# Side-chain substitutions in a minibinder against a Clostridium IS110 family transposase

The site on this IS110 family transposase from Clostridium combines a strand, whose backbone needs hydrogen-bond partners, with a helical surface of mixed hydrophobic and charged character. A binder must satisfy both from a single fold. Substitutions were made in an 88-residue minibinder, and each candidate was compared with the template, the best design up to that point. All structures and binding changes were computed, and none was confirmed by measurement.

Target sequence: MNNNIVSLNQSKLFIGIDLAKKIHVAKAIDINGIQVGYLSSLKNDREGFKTFKSWVYKIMKETNTESCIIGMEPTGIYWQRIASYIITSMDNCEAVFVNQQKVKLTRL

Starting binder, the initial template: MKIDLKDLISPKMKFADEDGIIYLGPNPRNEKDLEIYAGFIKGMLDEKYGIDDATVYEKDGDFYVESKKENLIIKIDKKGKLTAKIKN

Here is the predicted structure of the unmutated complex.
Amino acid sequence: MNNNIVSLNQSKLFIGIDLAKKIHVAKAIDINGIQVGYLSSLKNDREGFKTFKSWVYKIMKETNTESCIIGMEPTGIYWQRIASYIITSMDNCEAVFVNQQKVKLTRL
Amino acid sequence: MKIDLKDLISPKMKFADEDGIIYLGPNPRNEKDLEIYAGFIKGMLDEKYGIDDATVYEKDGDFYVESKKENLIIKIDKKGKLTAKIKN
């Protein structure tokens, strides 16, 4: 009947990655729309990706969330590597690509 | 060189529509999603496999990710189906 999209959101953490500016940042939001974390710098290299992974896992542990949805606008080239890292190197995390004009994965 | 095609069709990769509805699986719904999918494949070749020369191009509504260094072409058809070919 419905799209089955929402039925898998229980115990989920939502993360928005903002790649639009020189300094890339990430914001974590719980299912109630409350900001529960902020990463002030996300570098586009292996060390930055490891820092991002550690940051995500720390918040998941603190919030008792079982999985994480990580959204990004796929503009330019910088999203390509972090998206690959999420898929291949981060357990229980998904990458979602959103339209550039609609940043709906995080309530801003 | 061994590229695991499961990385390219992972259900962990998803597309959202303009209203923020997230569709299950890698299910590109339109040409914009196909272009994004091609960019993801290019990024995967670079990040995981060290193939940093790949380019993306479109032909007749299908998308291609091609590495001339590796003689590799990955085609993404209009329905999002992947086929990979190593040229001799």
């Amino acid at each position: 009947m419905n799209n089955n999209i929402v039925s898998l959101n229980q115990s989920k953490l939502f993360i928005g990655i903002d790649l639009a500016k020189k300094i890339h940042v990430a914001k974590a939001i719980d299912i109630n729309g409350i900001q529960v974390g902020y990463l002030s710098s996300l570098k586009n290299d292996r060390e930055g990706f490891k820092t991002f992974k550690s940051w995500v896992y720390k918040i998941m542990k603190e919030t008792n969330t079982e999985s994480c949805i990580i959204g990004m606008e796929p503009t330019g080239i910088y999203w390509q590597r972090i998206a690959s890292y999420i898929i291949t190197s981060m357990d229980n995390c998904e990458a979602v690509f959103v339209n550039q004009q609609k940043v709906k994965l995080t309530r801003l | 060189m061994k590229i695991d095609l499961k990385d390219l069709i992972s259900p962990k990769m998803k597309f959202a529509d303009e209203d923020g509805i997230i569709y299950l699986g890698p299910n590109p719904r339109n040409e914009k999603d196909l272009e994004i999918y091609a960019g993801f494949i290019k990024g995967m070749l670079d990040e995981k496999y060290g193939i940093d020369d790949a380019t993306v191009y479109e032909k007749d509504g299908d998308f291609y990710v091609e590495s001339k260094k590796e003689n590799l072409i990955i085609k993404i058809d209009k329905k999002g189906k992947l086929t990979a070919k190593i040229k001799n």

## 1. D7W+A16L

Against the template, the D7W+A16L variant showed inferior predicted binding. Binder Asp7 had grazed target Ile87 and Thr88, while binder Ala16 had paired its backbone with target Phe97. The candidate had no reliable pose. Either larger side chain may have crowded the interface.

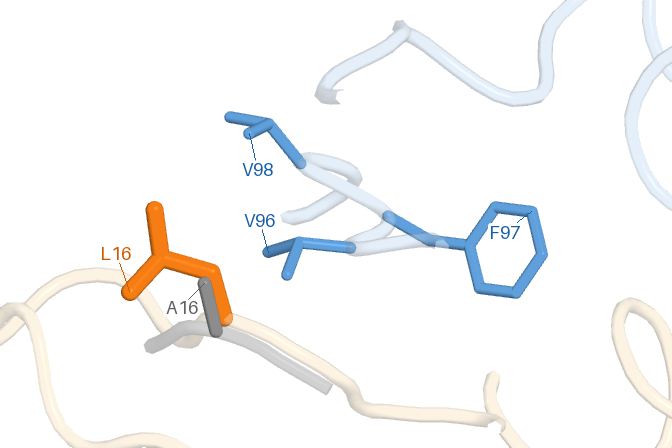
A16L near target Val96, Phe97 and Val98, with the old side chain gray, the new one orange and target residues blue. These views use one predicted model apiece and draw its polar contacts as dashes; some don't hold up in repeat predictions, and the text doesn't count them.

## 2. G43N

Introducing G43N was predicted to give a looser partner. Gly43, in the binder's second helix, had lain just within reach of target Gln80 and Ser84. The asparagine variant could not be placed confidently, suggesting little room for a side chain there.

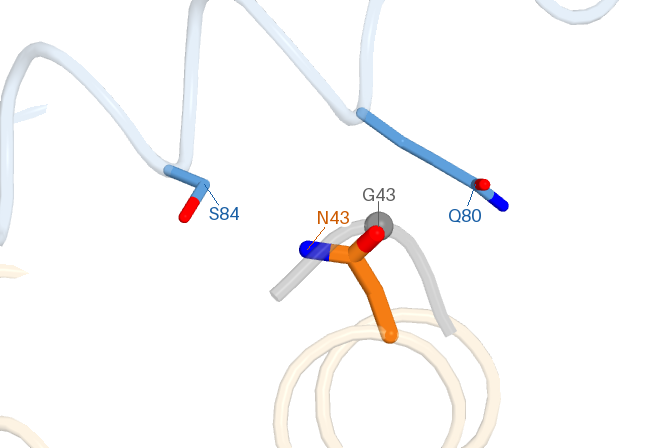
G43N near target Gln80 and Ser84.

## 3. M44A

The predicted binding change for M44A was negligible. Binder Met44 had rested against target Ser84 and Thr88, whereas alanine only brushed Ser84. Binder Glu47 exchanged its salt bridge with target Arg81 for a hydrogen bond to Ser84. The methionine's packing thus appeared dispensable in this template.

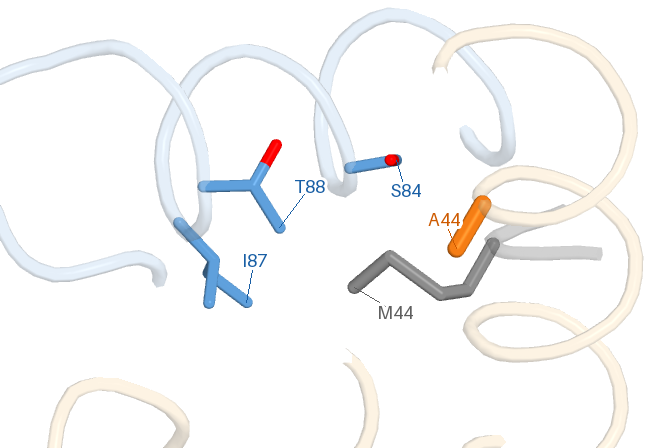
M44A near target Ser84, Ile87 and Thr88.

## 4. K42L

The K42L variant fell below the template in predicted binding. Lys42, on the binder's second helix, had made only marginal contact with target Gln80, and leucine left the pose uncertain. So small a contact did not explain the loss.

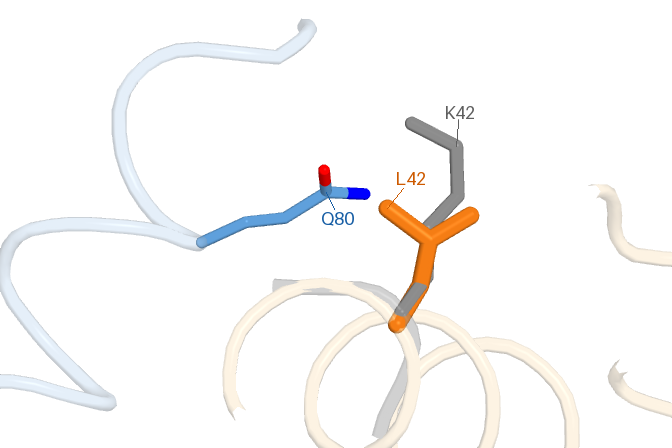
K42L near target Gln80.

## 5. I22A+F40Y

With I22A+F40Y, the binder was predicted to hold the target about as tightly as before. Shortening binder Ile22 removed its packing with target Val96. Binder Phe40 had contacted target Trp79, Ala83, Ser84 and Ile87; the more polar tyrosine kept the latter two and added a backbone hydrogen bond with Ser84. The pose shifted, and binder Lys12 lost contacts with target Ile87, Met90 and Ala95. Gains and losses may have cancelled, and the template was retained.

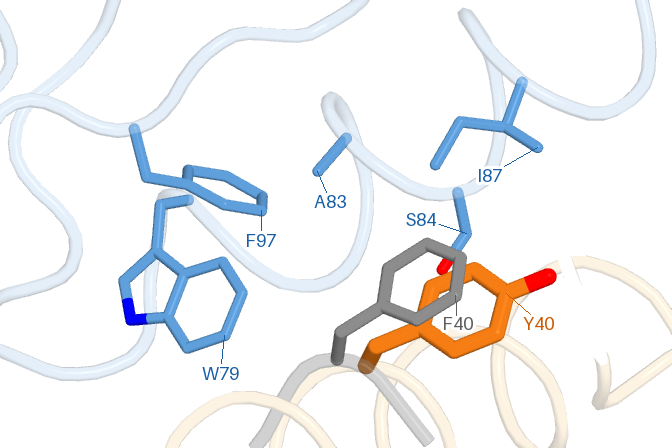
F40Y near target Trp79, Ala83, Ser84, Ile87 and Phe97.

## 6. D46E

For D46E, essentially no binding change was computed. Binder Asp46 had scarcely reached target Arg81. The longer glutamate lay against it but formed no salt bridge, and the substitution was not adopted.

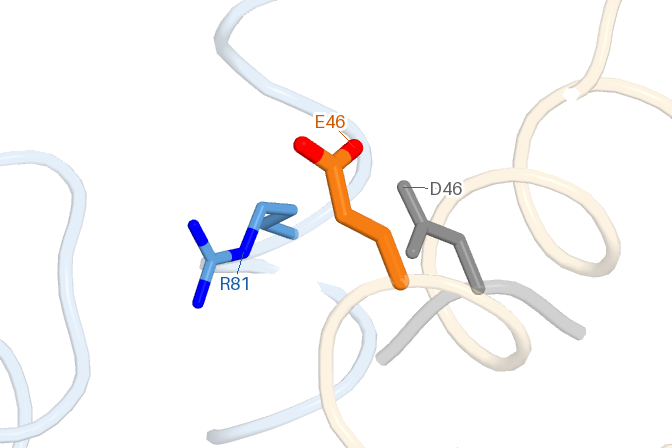
D46E near target Arg81.

## 7. G20D+G39L

Compared with the template, G20D+G39L was modelled as the inferior binder. Gly20, in the binder's second strand, had no lasting target contact, while Gly39, in its second helix, had skimmed target Trp79 and Gln80. No dependable pose emerged. Leucine may have obstructed the helix's approach, or aspartate may have strained the fold.

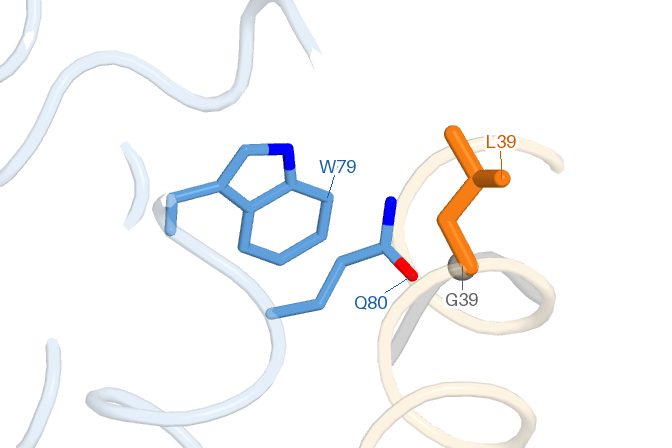
G39L near target Trp79 and Gln80.

## 8. G43M+E47W

Engineering in G43M+E47W was expected to loosen the complex. Binder Glu47 had formed salt bridges with target Arg46 and Arg81 and leaned on target Phe49. Tryptophan removed that charge, methionine added bulk where binder Gly43 had approached target Gln80 and Ser84, and the pose became unreliable. The result agreed with G43N, although either substitution could have caused it.

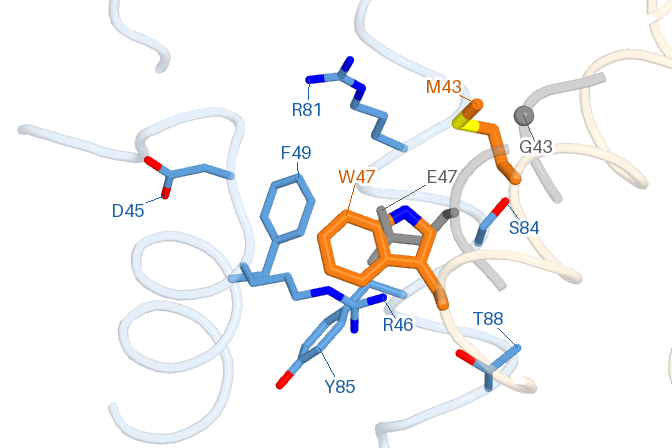
G43M+E47W near target Asp45, Arg46, Phe49, Arg81, Ser84, Tyr85 and Thr88.

## 9. L24P+E58V

The predicted change for L24P+E58V was a large increase in binding, and this candidate became the template. Neither binder position touched the target consistently before or after, so contacts did not explain the gain. Proline restricts the backbone and may have stiffened the loop at position 24, while valine suits strands such as the one holding position 58. Their contributions were not separated.

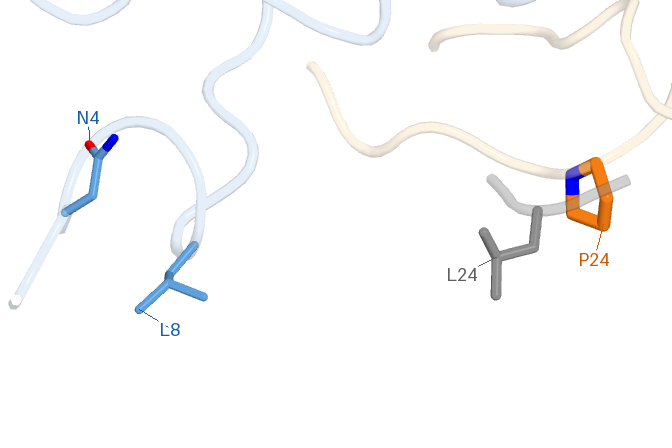
L24P near target Asn4 and Leu8.

## 10. A16I+E47K

Set against the new template, A16I+E47K had far inferior predicted binding. Binder Ile16 kept the backbone bond to target Phe97 and added packing with target Val96 and Val98. At binder position 47, however, lysine abolished the salt bridges with target Arg46 and Arg81 and brought a positive charge close to Arg81. Repulsion was a plausible cause, although neither substitution was tested alone.

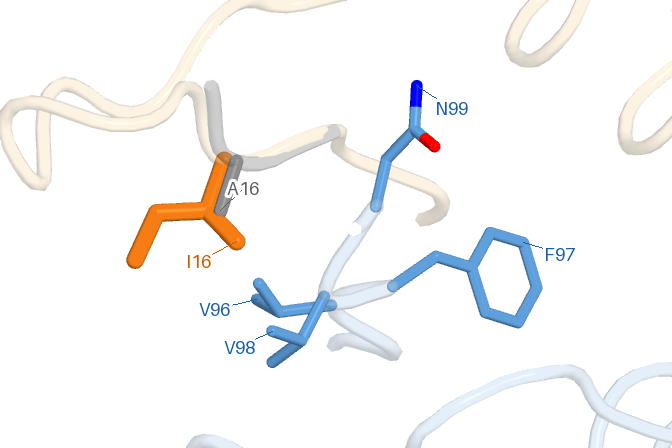
A16I near target Val96, Phe97, Val98 and Asn99.

## 11. M13E+F40M

Installing M13E+F40M was predicted to yield a much looser partner. Met13, in the binder's first strand, had packed against target Ile87 and Phe97, and binder Phe40 against target Trp79 and Ile87. The candidate lacked a credible pose. A charge in this hydrophobic patch, loss of the aromatic ring, or both may have been responsible.

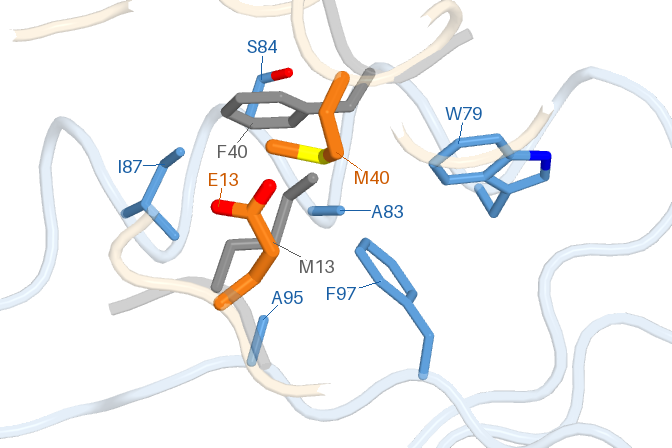
M13E+F40M near target Trp79, Ala83, Ser84, Ile87, Ala95 and Phe97.

## 12. K12F

K12F produced a large decrease in computed binding. Lys12, just before the binder's first strand, had hydrogen-bonded to the backbone of target Ile87, Met90 and Cys93, packed against Ile87 and Glu94, and paired its own backbone with target Ala95. With phenylalanine, no pose was convincing. The ring cannot donate hydrogen bonds, so the lysine's amine was probably an anchor.

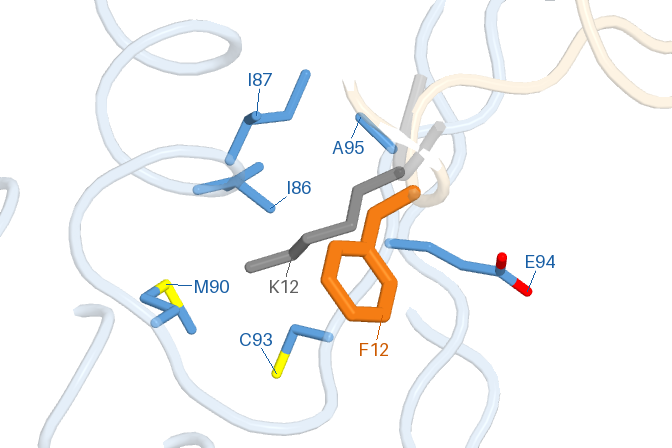
K12F near target Ile86, Ile87, Met90, Cys93, Glu94 and Ala95.

## 13. G25A

The G25A variant surpassed the template in predicted binding and replaced it. This binder loop position had no persistent target contact in either form. Elsewhere, binder Ala16 gained a backbone hydrogen bond with target Asn99, while binder Lys12 lost its bond to target Cys93. Alanine may have restrained the loop and indirectly favored longer strand pairing.

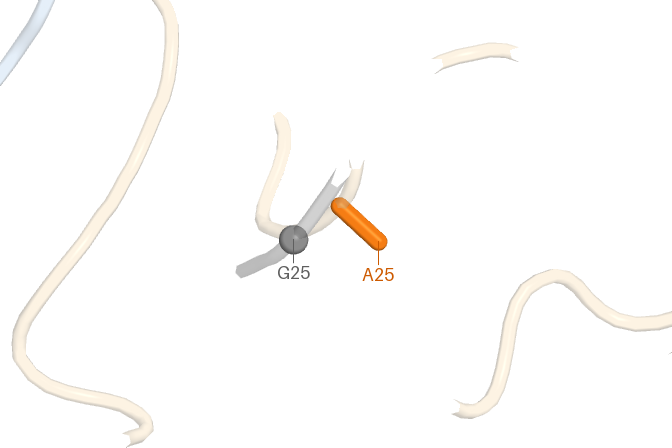
G25A, with no target residue near enough to be drawn.

## 14. A16V+K48L

With A16V+K48L, a much looser complex was predicted. Binder Ala16 had paired with the backbone of target Phe97 and Asn99, and binder Lys48 had rested on target Thr88. The candidate could not be positioned reliably. Every enlargement at position 16 had accompanied a loss, but always alongside another substitution, so its role remained unresolved.

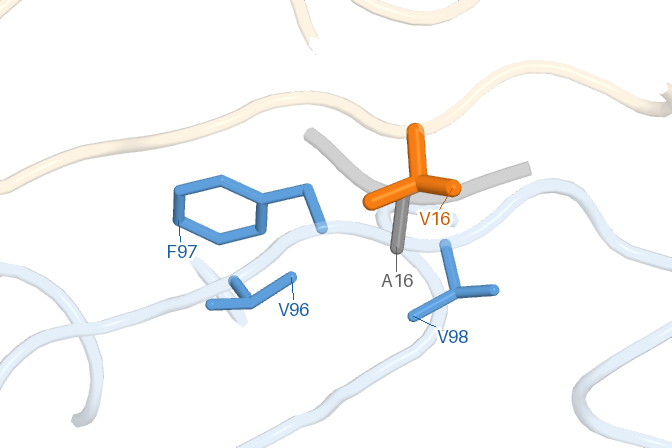
A16V near target Val96, Phe97 and Val98.

## 15. K14R

The computed binding change for K14R was a decrease. In the binder's first strand, arginine preserved the salt bridge with target Glu94 and the backbone bonds with target Ala95 and Phe97. It lost the lysine's packing against Glu94, although binder Ile22 gained contact with target Val96. Charge alone seemed insufficient, and lysine may have fitted better.

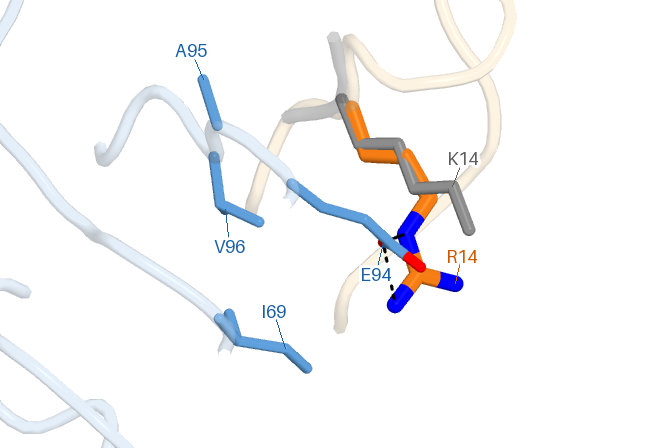
K14R near target Ile69, Glu94, Ala95 and Val96.

## 16. D46E

Relative to the template now carrying L24P+E58V+G25A, D46E showed far superior predicted binding and was adopted. Neither acid at binder position 46 maintained a target contact, though binder Asn30 gained a hydrogen bond to target Asn99. Glutamate favors helices more than aspartate and may have steadied the second helix. Its neutral result in candidate 6 suggested that any benefit depended on the other substitutions.

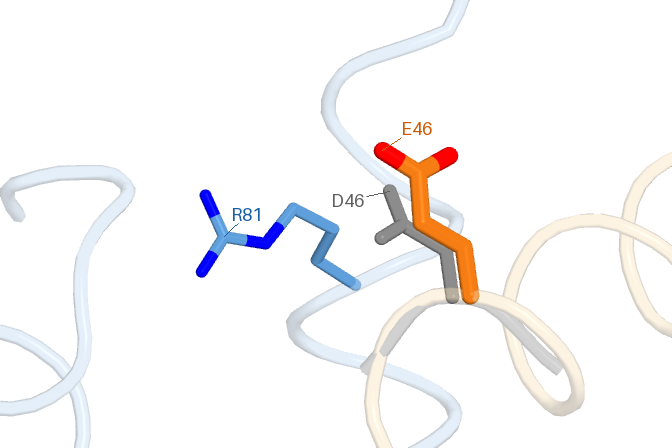
D46E near target Arg81.

## 17. K32D+M44Q

Adding K32D+M44Q was predicted to make the binder a far looser partner. Binder Lys32 had packed against target Asn99, which the shorter aspartate hardly reached. Binder Gln44 hydrogen-bonded to target Ser84 but gave up the methionine's packing with Ile87 and Thr88. Binder Asn30, Phe40 and Glu47 also lost contacts with target Asn99, Phe97 and Ser84, respectively. The earlier tolerance of M44A pointed toward K32D or the glutamine's polarity, but neither was isolated.

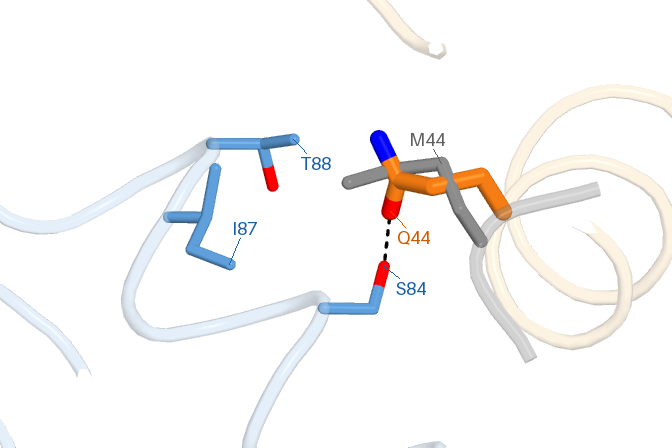
M44Q near target Ser84, Ile87 and Thr88.

## Final design and preferences of the site

The best design was candidate 16, carrying L24P+G25A+D46E+E58V. It had a confidently modelled interface and far better predicted binding than the starting binder.

Final sequence: MKIDLKDLISPKMKFADEDGIIYPAPNPRNEKDLEIYAGFIKGMLEEKYGIDDATVYVKDGDFYVESKKENLIIKIDKKGKLTAKIKN

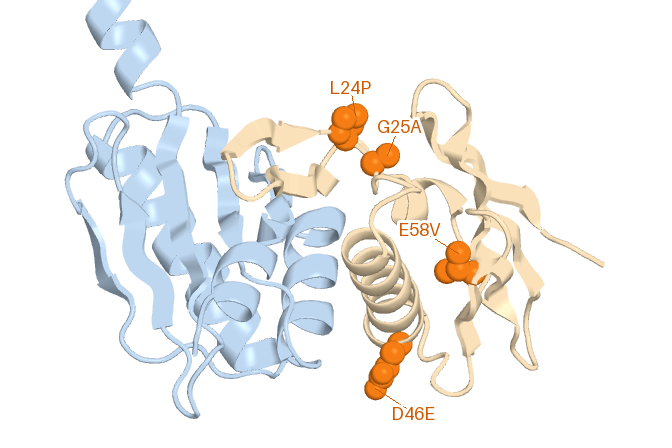
The final complex, with the target pale blue, the binder pale orange and side chains that differ from the start as orange spheres.

The predictions favored a binder strand pairing with target Ala95, Phe97 and Asn99, with lysine at binder position 12 to bond to the target backbone and at 14 to meet target Glu94. Hydrophobic binder residues Met13, Phe15, Ile36 and Phe40 covered the patch formed by target Trp79, Ile87 and Phe97. Binder Glu47 complemented target Arg46 and Arg81, while binder Asn30, Lys32 and Asp33 surrounded target Asn99.

Single substitutions argued against phenylalanine at binder position 12, arginine at 14, leucine at 42 and asparagine at 43. Paired substitutions cautioned, less firmly, against bulk at 16 and 39, an acid at 13 or 32, and loss of the ring at 40 or the acid at 47. All retained substitutions lay at positions without steady target contact, so the predictions favored preserving the interface side chains and adjusting the scaffold that presents them.